User: The target is a YkgJ family cysteine cluster protein from a Nitrospirota bacterium, with this sequence: MMILDSQRDAEVDERETLSAEQIALEIKRVFEEISPLIESFTSLVCPTCMNVCCRHKHSLYDEEDRLFLNALGVGAENNLNLDPEGPCEFLKETGCVRPRWLRPFRCTWYFCEGLLKYMPEASGKRYREMVKKLNDLIELRKKLLSIKKAPL

The starting design is an 87-residue minibinder: RRRFRRKIRRLFERFLERVRALAKEAKNPDEFKEALKEIFFDFLDDIEEPWLDDDSDFDEEEYQDELELVQDYMELMMIQFELLIKQ

Predicted starting complex, target first:
């Protein structure tokens, strides 16, 4: 029985795609879990904050964001015609209108000074749980990147 | 306990200011981690210093809880620093 090289290559690509999709689904799940933890802090601090930190320049996807969204089969692109220093187009009076998994990862790992001072004092348990899930996200994103960029 | 909590809050705010200043100065993750350890040991010394004369304000449980929170905060700062320099 002979095995064709093209059949081998197709099988390897299919396995890599399935593995990448599985990792992306887990990333989405962790985003969905961390979101209420983060919002429990931001909902108490950010409505009265004088500084708007959701700027258009921070809404841009990086390479890992795009790999994640592509693995989910989601097409998303940045609007290149907006003022980088202006408010993020998805920021409304009630906050960001996008589910957290659709936001650039920066929107989940960046905390302003006010939040950094507040969060540990407000609830050590929720803070620790949030940090653990943030680490999970970082490790899963590294895993996805390594699959897509593995050298031959 | 209320006095101990106020002391802990002030020391934590000082720690946070030093860590954020370090994040602007550090050139790589190894330098950041090494200096962060020094800032943490200074924080521990500051927290522990007052107990030589008067234990009535000291709360062992609150102290241990604060140590855990600070260590988790240090982990978050390492995460943010590493992600920031990738940008």
């Amino acid at each position: 029985m002979m095995i064709l090289d093209s059949q081998r290559d197709a099988e390897v690509d299919e396995r890599e795609t399935l593995s990448a999709e599985q990792i992306a689904l887990e990333i989405k799940r962790v985003f969905e879990e961390i979101s209420p933890l983060i919002e429990s802090f931001t909902s108490l601090v950010c409505p009265t904050c004088m500084n708007v930190c959701c700027r258009h320049k921070h809404s841009l996807y990086d390479e890992e964001d795009r790999l994640f969204l592509n693995a989910l089969g989601v097409g998303a692109e940045n609007n290149l015609n907006l003022d980088p220093e202006g408010p993020c187009e998805f920021l409304k009076e009630t906050g960001c209108v996008r589910p957290r998994w659709l936001r650039p990862f920066r929107c989940t790992w960046y905390f302003c000074e006010g939040l950094l001072k507040y969060m540990p004092e407000a609830s050590g348990k929720r803070y620790r749980e949030m940090v653990k899930k943030l680490n999970d996200l970082i490790e899963l994103r590294k895993k996805l990147l390594s699959i897509k960029k593995a050298p031959l | 306990r209320r006095r101990f909590r106020r002391k802990i809050r002030r020391l934590f705010e000082r720690f946070l200011e030093r860590v954020r200043a370090l994040a602007k100065e550090a050139k790589n993750p190894d330098e950041f981690k090494e200096a962060l350890k020094e800032i943490f040991f200074d924080f521990l010394d500051d927290i522990e210093e007052p107990w030589l004369d008067d234990d009535s304000d000291f709360d062992e449980e609150e102290y241990q809880d604060e140590l855990e929170l600070v260590q988790d905060y240090m982990e978050l700062m390492m995460i943010q620093f590493e992600l920031l320099i990738k940008q």

How does it sit on the target?

Advisor: All structures and binding outcomes here are computed predictions, not measurements. The binder leans mostly on helix 3. Its L69, Y73, L76, M77 and I79 cover a largely hydrophobic surface that includes target F111, L116, Y127, L134 and I138, while its Q80, L83 and L84 gather around target W109. Binder E68 and D72 meet target R128, binder E75 hydrogen-bonds to target N135, and binder K86 pairs with target E64. From helix 1, binder R9, F12, L16 and R20 reach target E121, P120, K117 and E113, respectively.

Each trial makes a swap in the parent, meaning the best design so far, and is compared with it.

User: Briefly: what does L to Q at binder position 83 do to binding?

Advisor: It has essentially no predicted effect, so the parent stays. Glutamine rests against target W109 as leucine does, and also reaches target F105. This spot near the end of helix 3 seems to accept a polar tip.

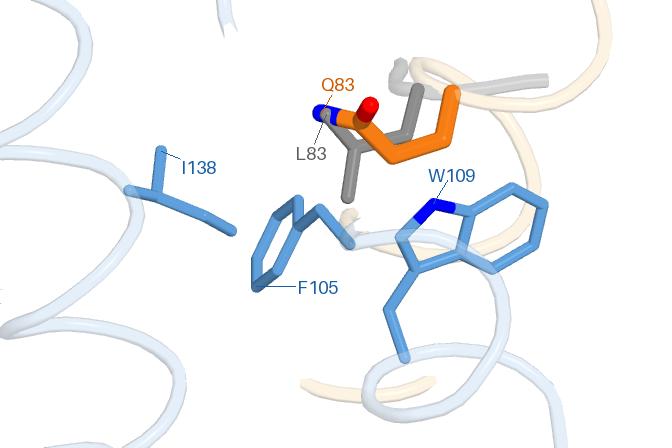
L to Q at position 83, with the old side chain in gray, the new one in orange, and target F105, W109 and I138 in blue. In every panel, a dashed line is a polar contact in that particular model; the text goes by what most predictions agree on, which may be fewer bonds.

User: Classify binding after L to I at position 83 as increased, decreased or unchanged.

Advisor: Decreased, by prediction, and the swap is dropped. Leucine lies against target W109, but the isoleucine variant cannot be placed reliably, so contacts offer no explanation. Branching next to the backbone, which leucine and glutamine both lack, may suit this helix less well.

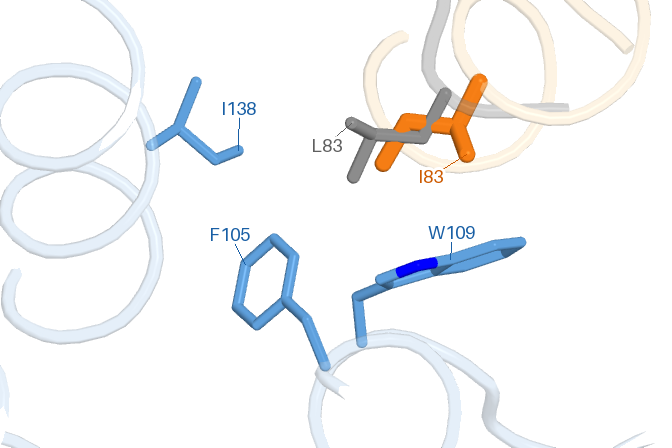
L to I at position 83, with target F105, W109 and I138.

User: Does L to Y at position 76 represent an improvement?

Advisor: No, a predicted regression, so leucine stays. It sits midway along the binding face of helix 3, against target F111 and Y127. The tyrosine variant's position on the target is uncertain, so it is only a guess that its ring is too large.

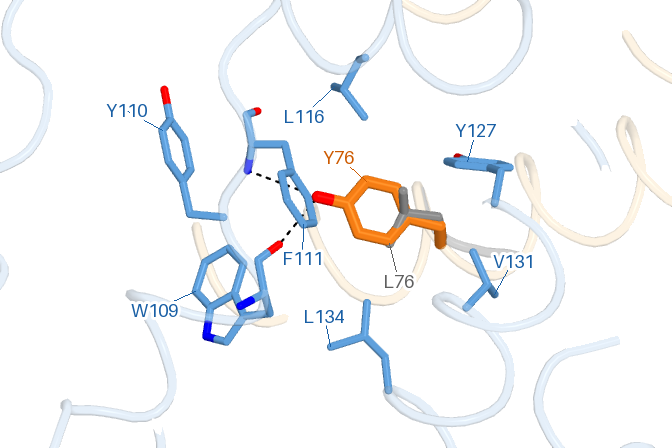
L to Y at position 76, with target residues including F111, Y127 and V131.

User: How does L to E at position 76 look for binding?

Advisor: Unremarkable, with predicted binding about the same and the parent retained. Glutamate keeps leucine's contacts with target F111 and Y127, reaches target V131 and hydrogen-bonds to Y127. The cost of putting a charge among hydrophobic groups may cancel those gains. Binder E13 also comes near the like charge of target E121.

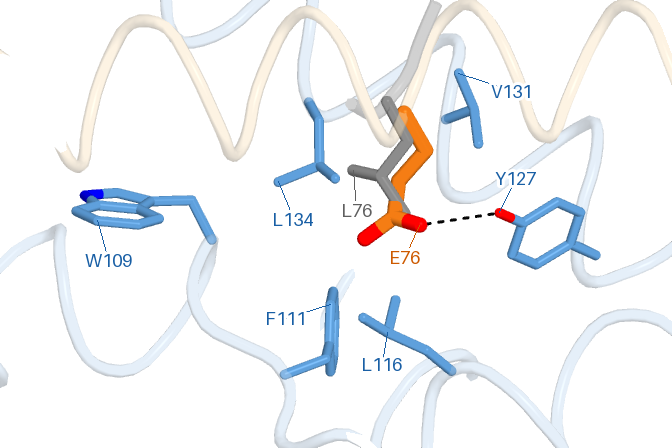
L to E at position 76, with target residues including F111, Y127 and V131.

User: Does F to E at position 12 enhance binding?

Advisor: No, modelled binding is essentially unaltered, and the swap is not kept. On helix 1, phenylalanine touches target P120, whereas glutamate finds no lasting partner. Binder K24 gains a salt bridge to target E113 and binder Q80 meets target Y110, which may offset the loss.

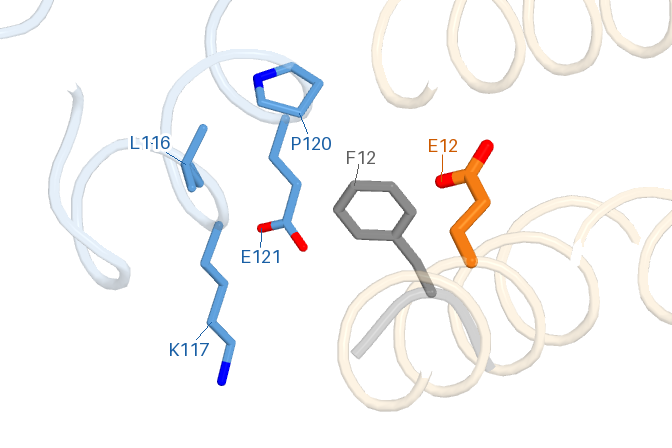
F to E at position 12, with target L116, K117, P120 and E121.

User: How would you characterise the impact of L to M at position 16 on the bound state?

Advisor: The bound state is predicted to be greatly stabilised, and this variant becomes the parent. Leucine on helix 1 touches target K117, while methionine lies against target P120 and E121. Its flexible, unbranched chain may follow that surface better. Other contacts shift too: binder K24 pairs with target E113 as binder R20 stops packing there, and binder Y73 leaves target L116.

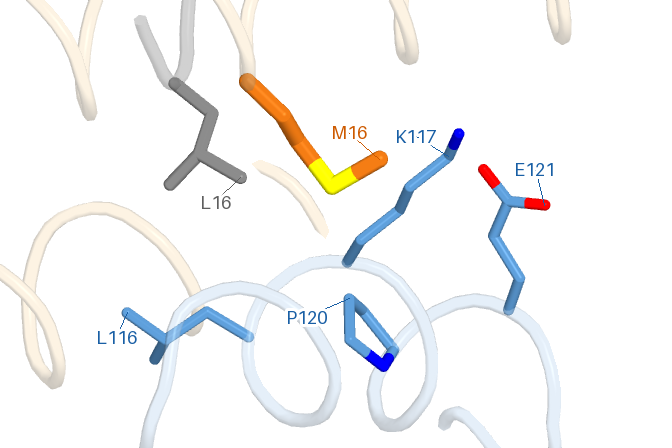
L to M at position 16, with target L116, K117, P120 and E121.

User: Briefly: E to Q at position 75 and binding?

Advisor: No appreciable effect is predicted, and the parent stands. On helix 3, both side chains touch target V131 and hydrogen-bond to target N135, though glutamine no longer packs against the latter. A neutral amide can supply that bond, so the charge appears dispensable.

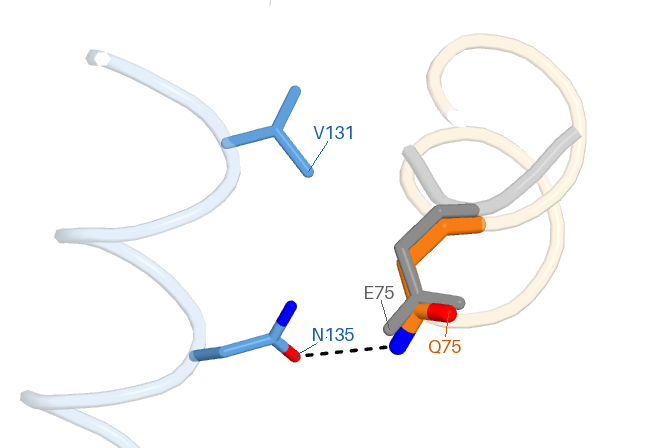
E to Q at position 75, with target V131 and N135.

User: Is binding increased, decreased or unchanged by Q to I at position 80?

Advisor: Sharply decreased in the prediction, so glutamine stays. In the parent it nestles against target W109 and Y110 and hydrogen-bonds to the backbone of target F111. Isoleucine keeps only the W109 contact. Its shorter, nonpolar side chain cannot make the bond, which probably helps anchor helix 3 to this target loop.

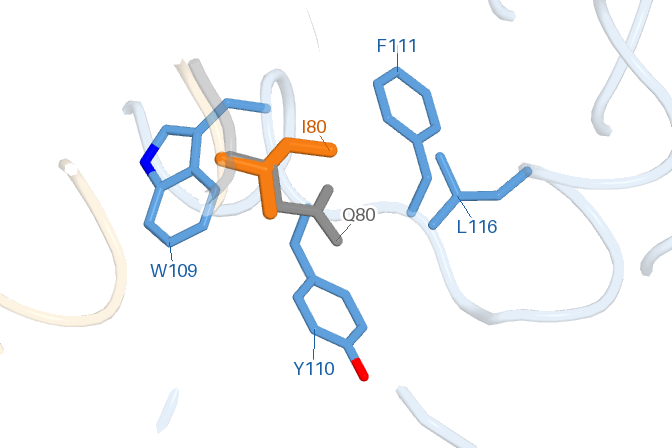
Q to I at position 80, with target W109, Y110, F111 and L116.

User: Is I to W at position 79 an improvement?

Advisor: No, a large predicted regression, and it is discarded. Isoleucine on helix 3 meets target L134 and I138, and tryptophan extends that to target V131 and N135. However, binder E75 loses its hydrogen bond to N135, and binder L69 comes off target P120. The bulky ring seems to gain contact at its neighbours' expense.

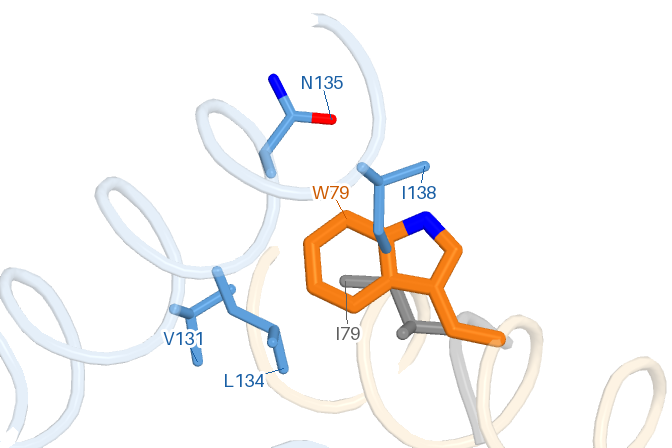
I to W at position 79, with target V131, L134, N135 and I138.

User: How does L to Y at position 69 look?

Advisor: Poor; predicted binding deteriorates greatly, and the parent is kept. Leucine on helix 3 now rests on target P120. Tyrosine hydrogen-bonds to that proline's backbone and spreads over target A122, S123, G124 and Y127, but binder F12 and M16 both lose target E121. Making room for the ring may disturb helix 1.

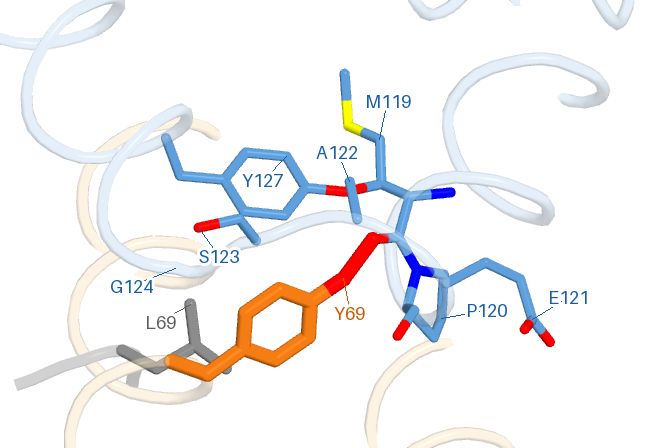
L to Y at position 69, with target residues including P120, G124 and Y127.

User: Does D to N at position 72 enhance binding?

Advisor: No, it greatly reduces predicted binding, so aspartate remains. Both side chains reach from helix 3 to target Y127 and R128, but only aspartate forms a salt bridge with the arginine. As their shapes are so alike, the lost charge is the likeliest cause, although binder F12, R20 and Y73 also change contacts.

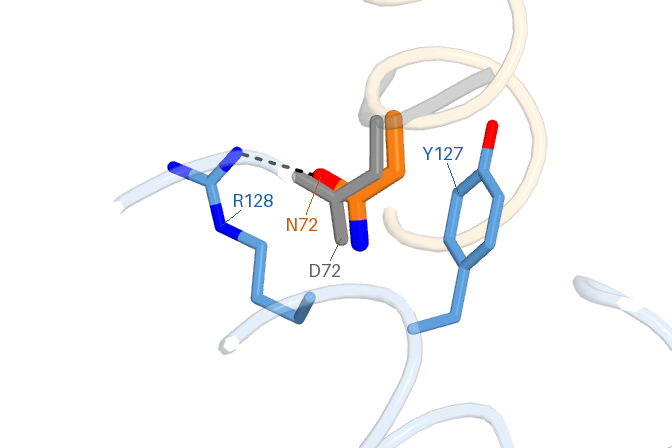
D to N at position 72, with target Y127 and R128.

User: What is the impact of L to V at position 69 on the bound state?

Advisor: The modelled bound state is destabilised, and the swap is dropped. Valine still touches target P120, but binder M16 loses target E121, and binder Y73 and L76 take over from binder R20 against target L116. The shorter side chain, branched near the backbone, may seat the helices less favourably.

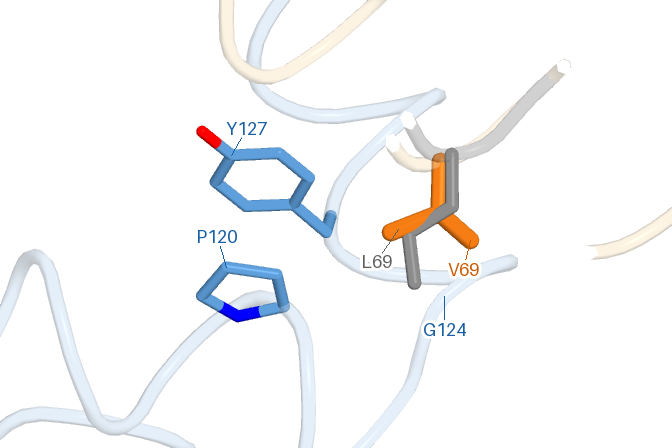
L to V at position 69, with target P120, G124 and Y127.

User: Briefly: L to I at position 69 and binding?

Advisor: It impairs predicted binding, so leucine stays. Isoleucine keeps target P120 and adds target E121, while binder F12 and M16 lose their hold on E121. Tyrosine, valine and isoleucine all cost M16 that contact, which suggests that leucine's shape here helps helix 1 settle.

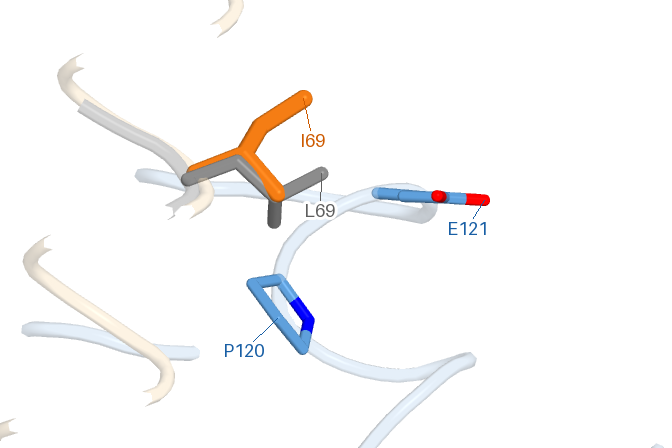
L to I at position 69, with the old binder laid onto the new pose beside target P120 and E121.

User: Classify binding after L to H at position 76 as increased, decreased or unchanged.

Advisor: Greatly increased, by prediction, and H76 joins M16 in the new parent. Histidine keeps leucine's contacts with target F111 and Y127, adds target V131 and hydrogen-bonds to Y127. Binder Y73 also gains a hydrogen bond to the backbone of target L116. Glutamate at 76 has the same partners without a benefit, though in an earlier parent. Histidine may suit the site because it can form the bond while uncharged and is smaller than tyrosine.

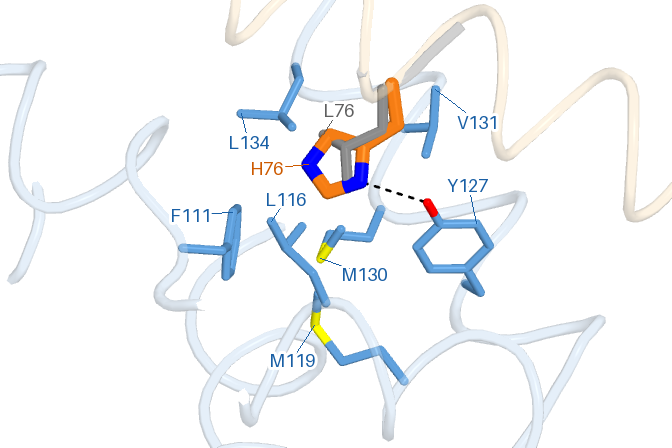
L to H at position 76, with target residues including F111, L116, Y127 and V131.

User: Does E to R at position 75 represent an improvement?

Advisor: No; predicted binding is neither clearly better nor worse, so glutamate stays. Arginine lies against target N135 but gives up the hydrogen bond to it and the contact with target V131. Binder L69 also shifts from target P120 to G124, Y127 and R128. Neither the negative charge nor the bond at 75 seems essential.

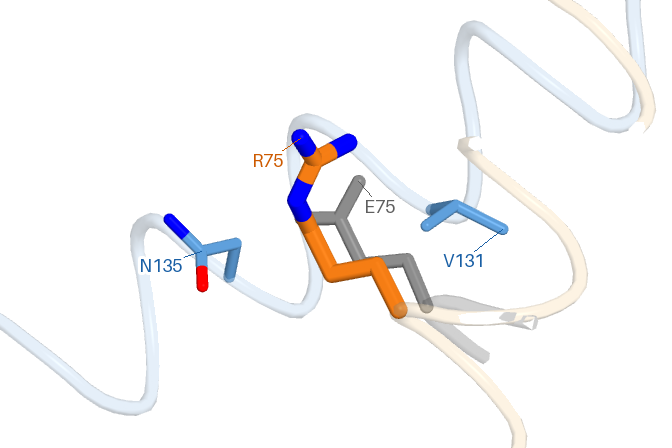
E to R at position 75, with target V131 and N135.

User: How does L to Q at position 83 look in this parent?

Advisor: Unremarkable, with computed binding about level, and it is not carried forward. Glutamine preserves the contact with target W109, while binder L84 loses target Y110 at no evident cost. This matches the tolerance seen in the starting design.

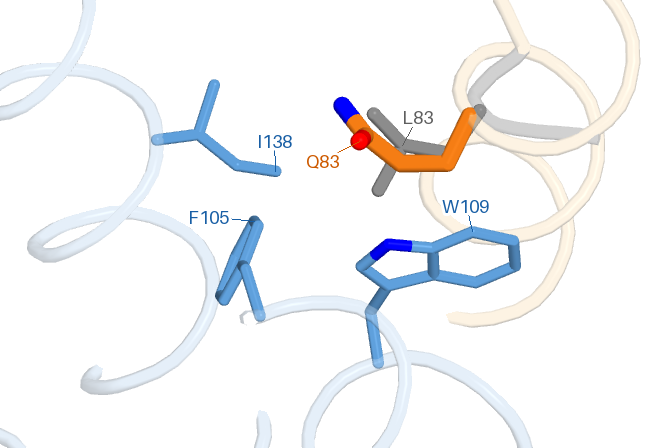
L to Q at position 83, with target F105, W109 and I138.

User: Does E to D at position 68 enhance binding?

Advisor: No, expected binding is practically unaltered, and the parent stands. Either acid on helix 3 lies against target R128 and forms a salt bridge with it. The long, flexible arginine can probably accommodate the shorter partner.

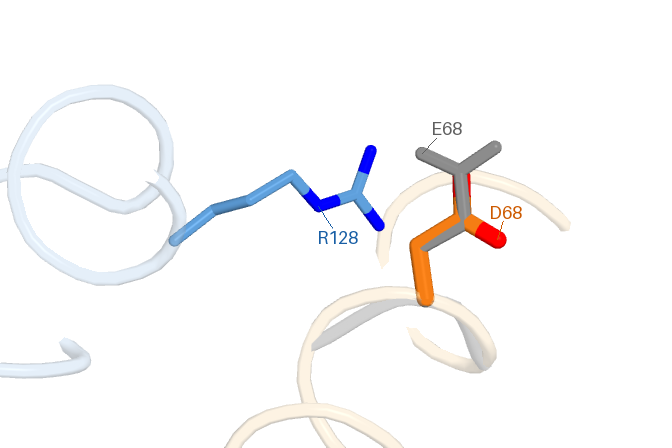
E to D at position 68, with target R128.

User: Which design is best overall, and what does this target want from a binder?

Advisor: The best carries L to M at position 16 and L to H at position 76: RRRFRRKIRRLFERFMERVRALAKEAKNPDEFKEALKEIFFDFLDDIEEPWLDDDSDFDEEEYQDELELVQDYMEHMMIQFELLIKQ

It is predicted to bind far better than the start, and its interface is modelled with confidence.

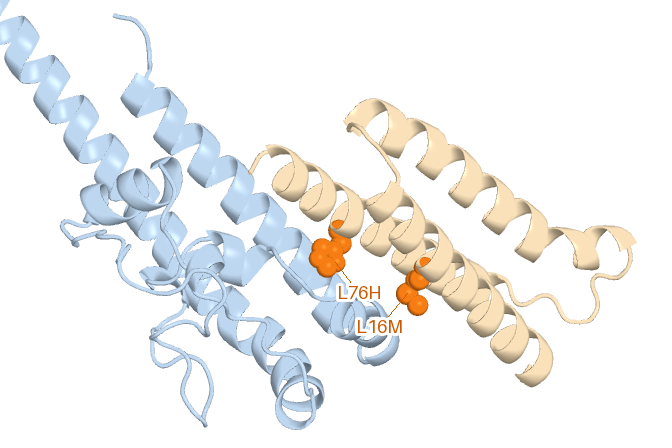
The final complex, with the target in pale blue, the binder in pale orange, and the changed side chains M16 and H76 as orange spheres.

The predictions favour a flexible methionine at binder position 16, against target P120 and E121, and a compact, hydrogen-bonding histidine at 76, among target F111, Y127 and V131. They also favour keeping a negative charge at 72 for target R128, glutamine at 80 for the backbone of target F111, leucine at 69 against target P120, and a modestly sized hydrophobic residue at 79 beside target I138.

There is more freedom elsewhere on the binder: 68 takes either acid, 75 takes glutamine or arginine, 83 takes glutamine, and 12 takes glutamate, at least in the starting design. The predictions argue against large aromatic rings at 69, 76 and 79, branching next to the backbone at 69, 80 and 83, and removing the charge at 72. They favour side chains that fit while leaving their neighbours well seated over those that simply touch more of the target.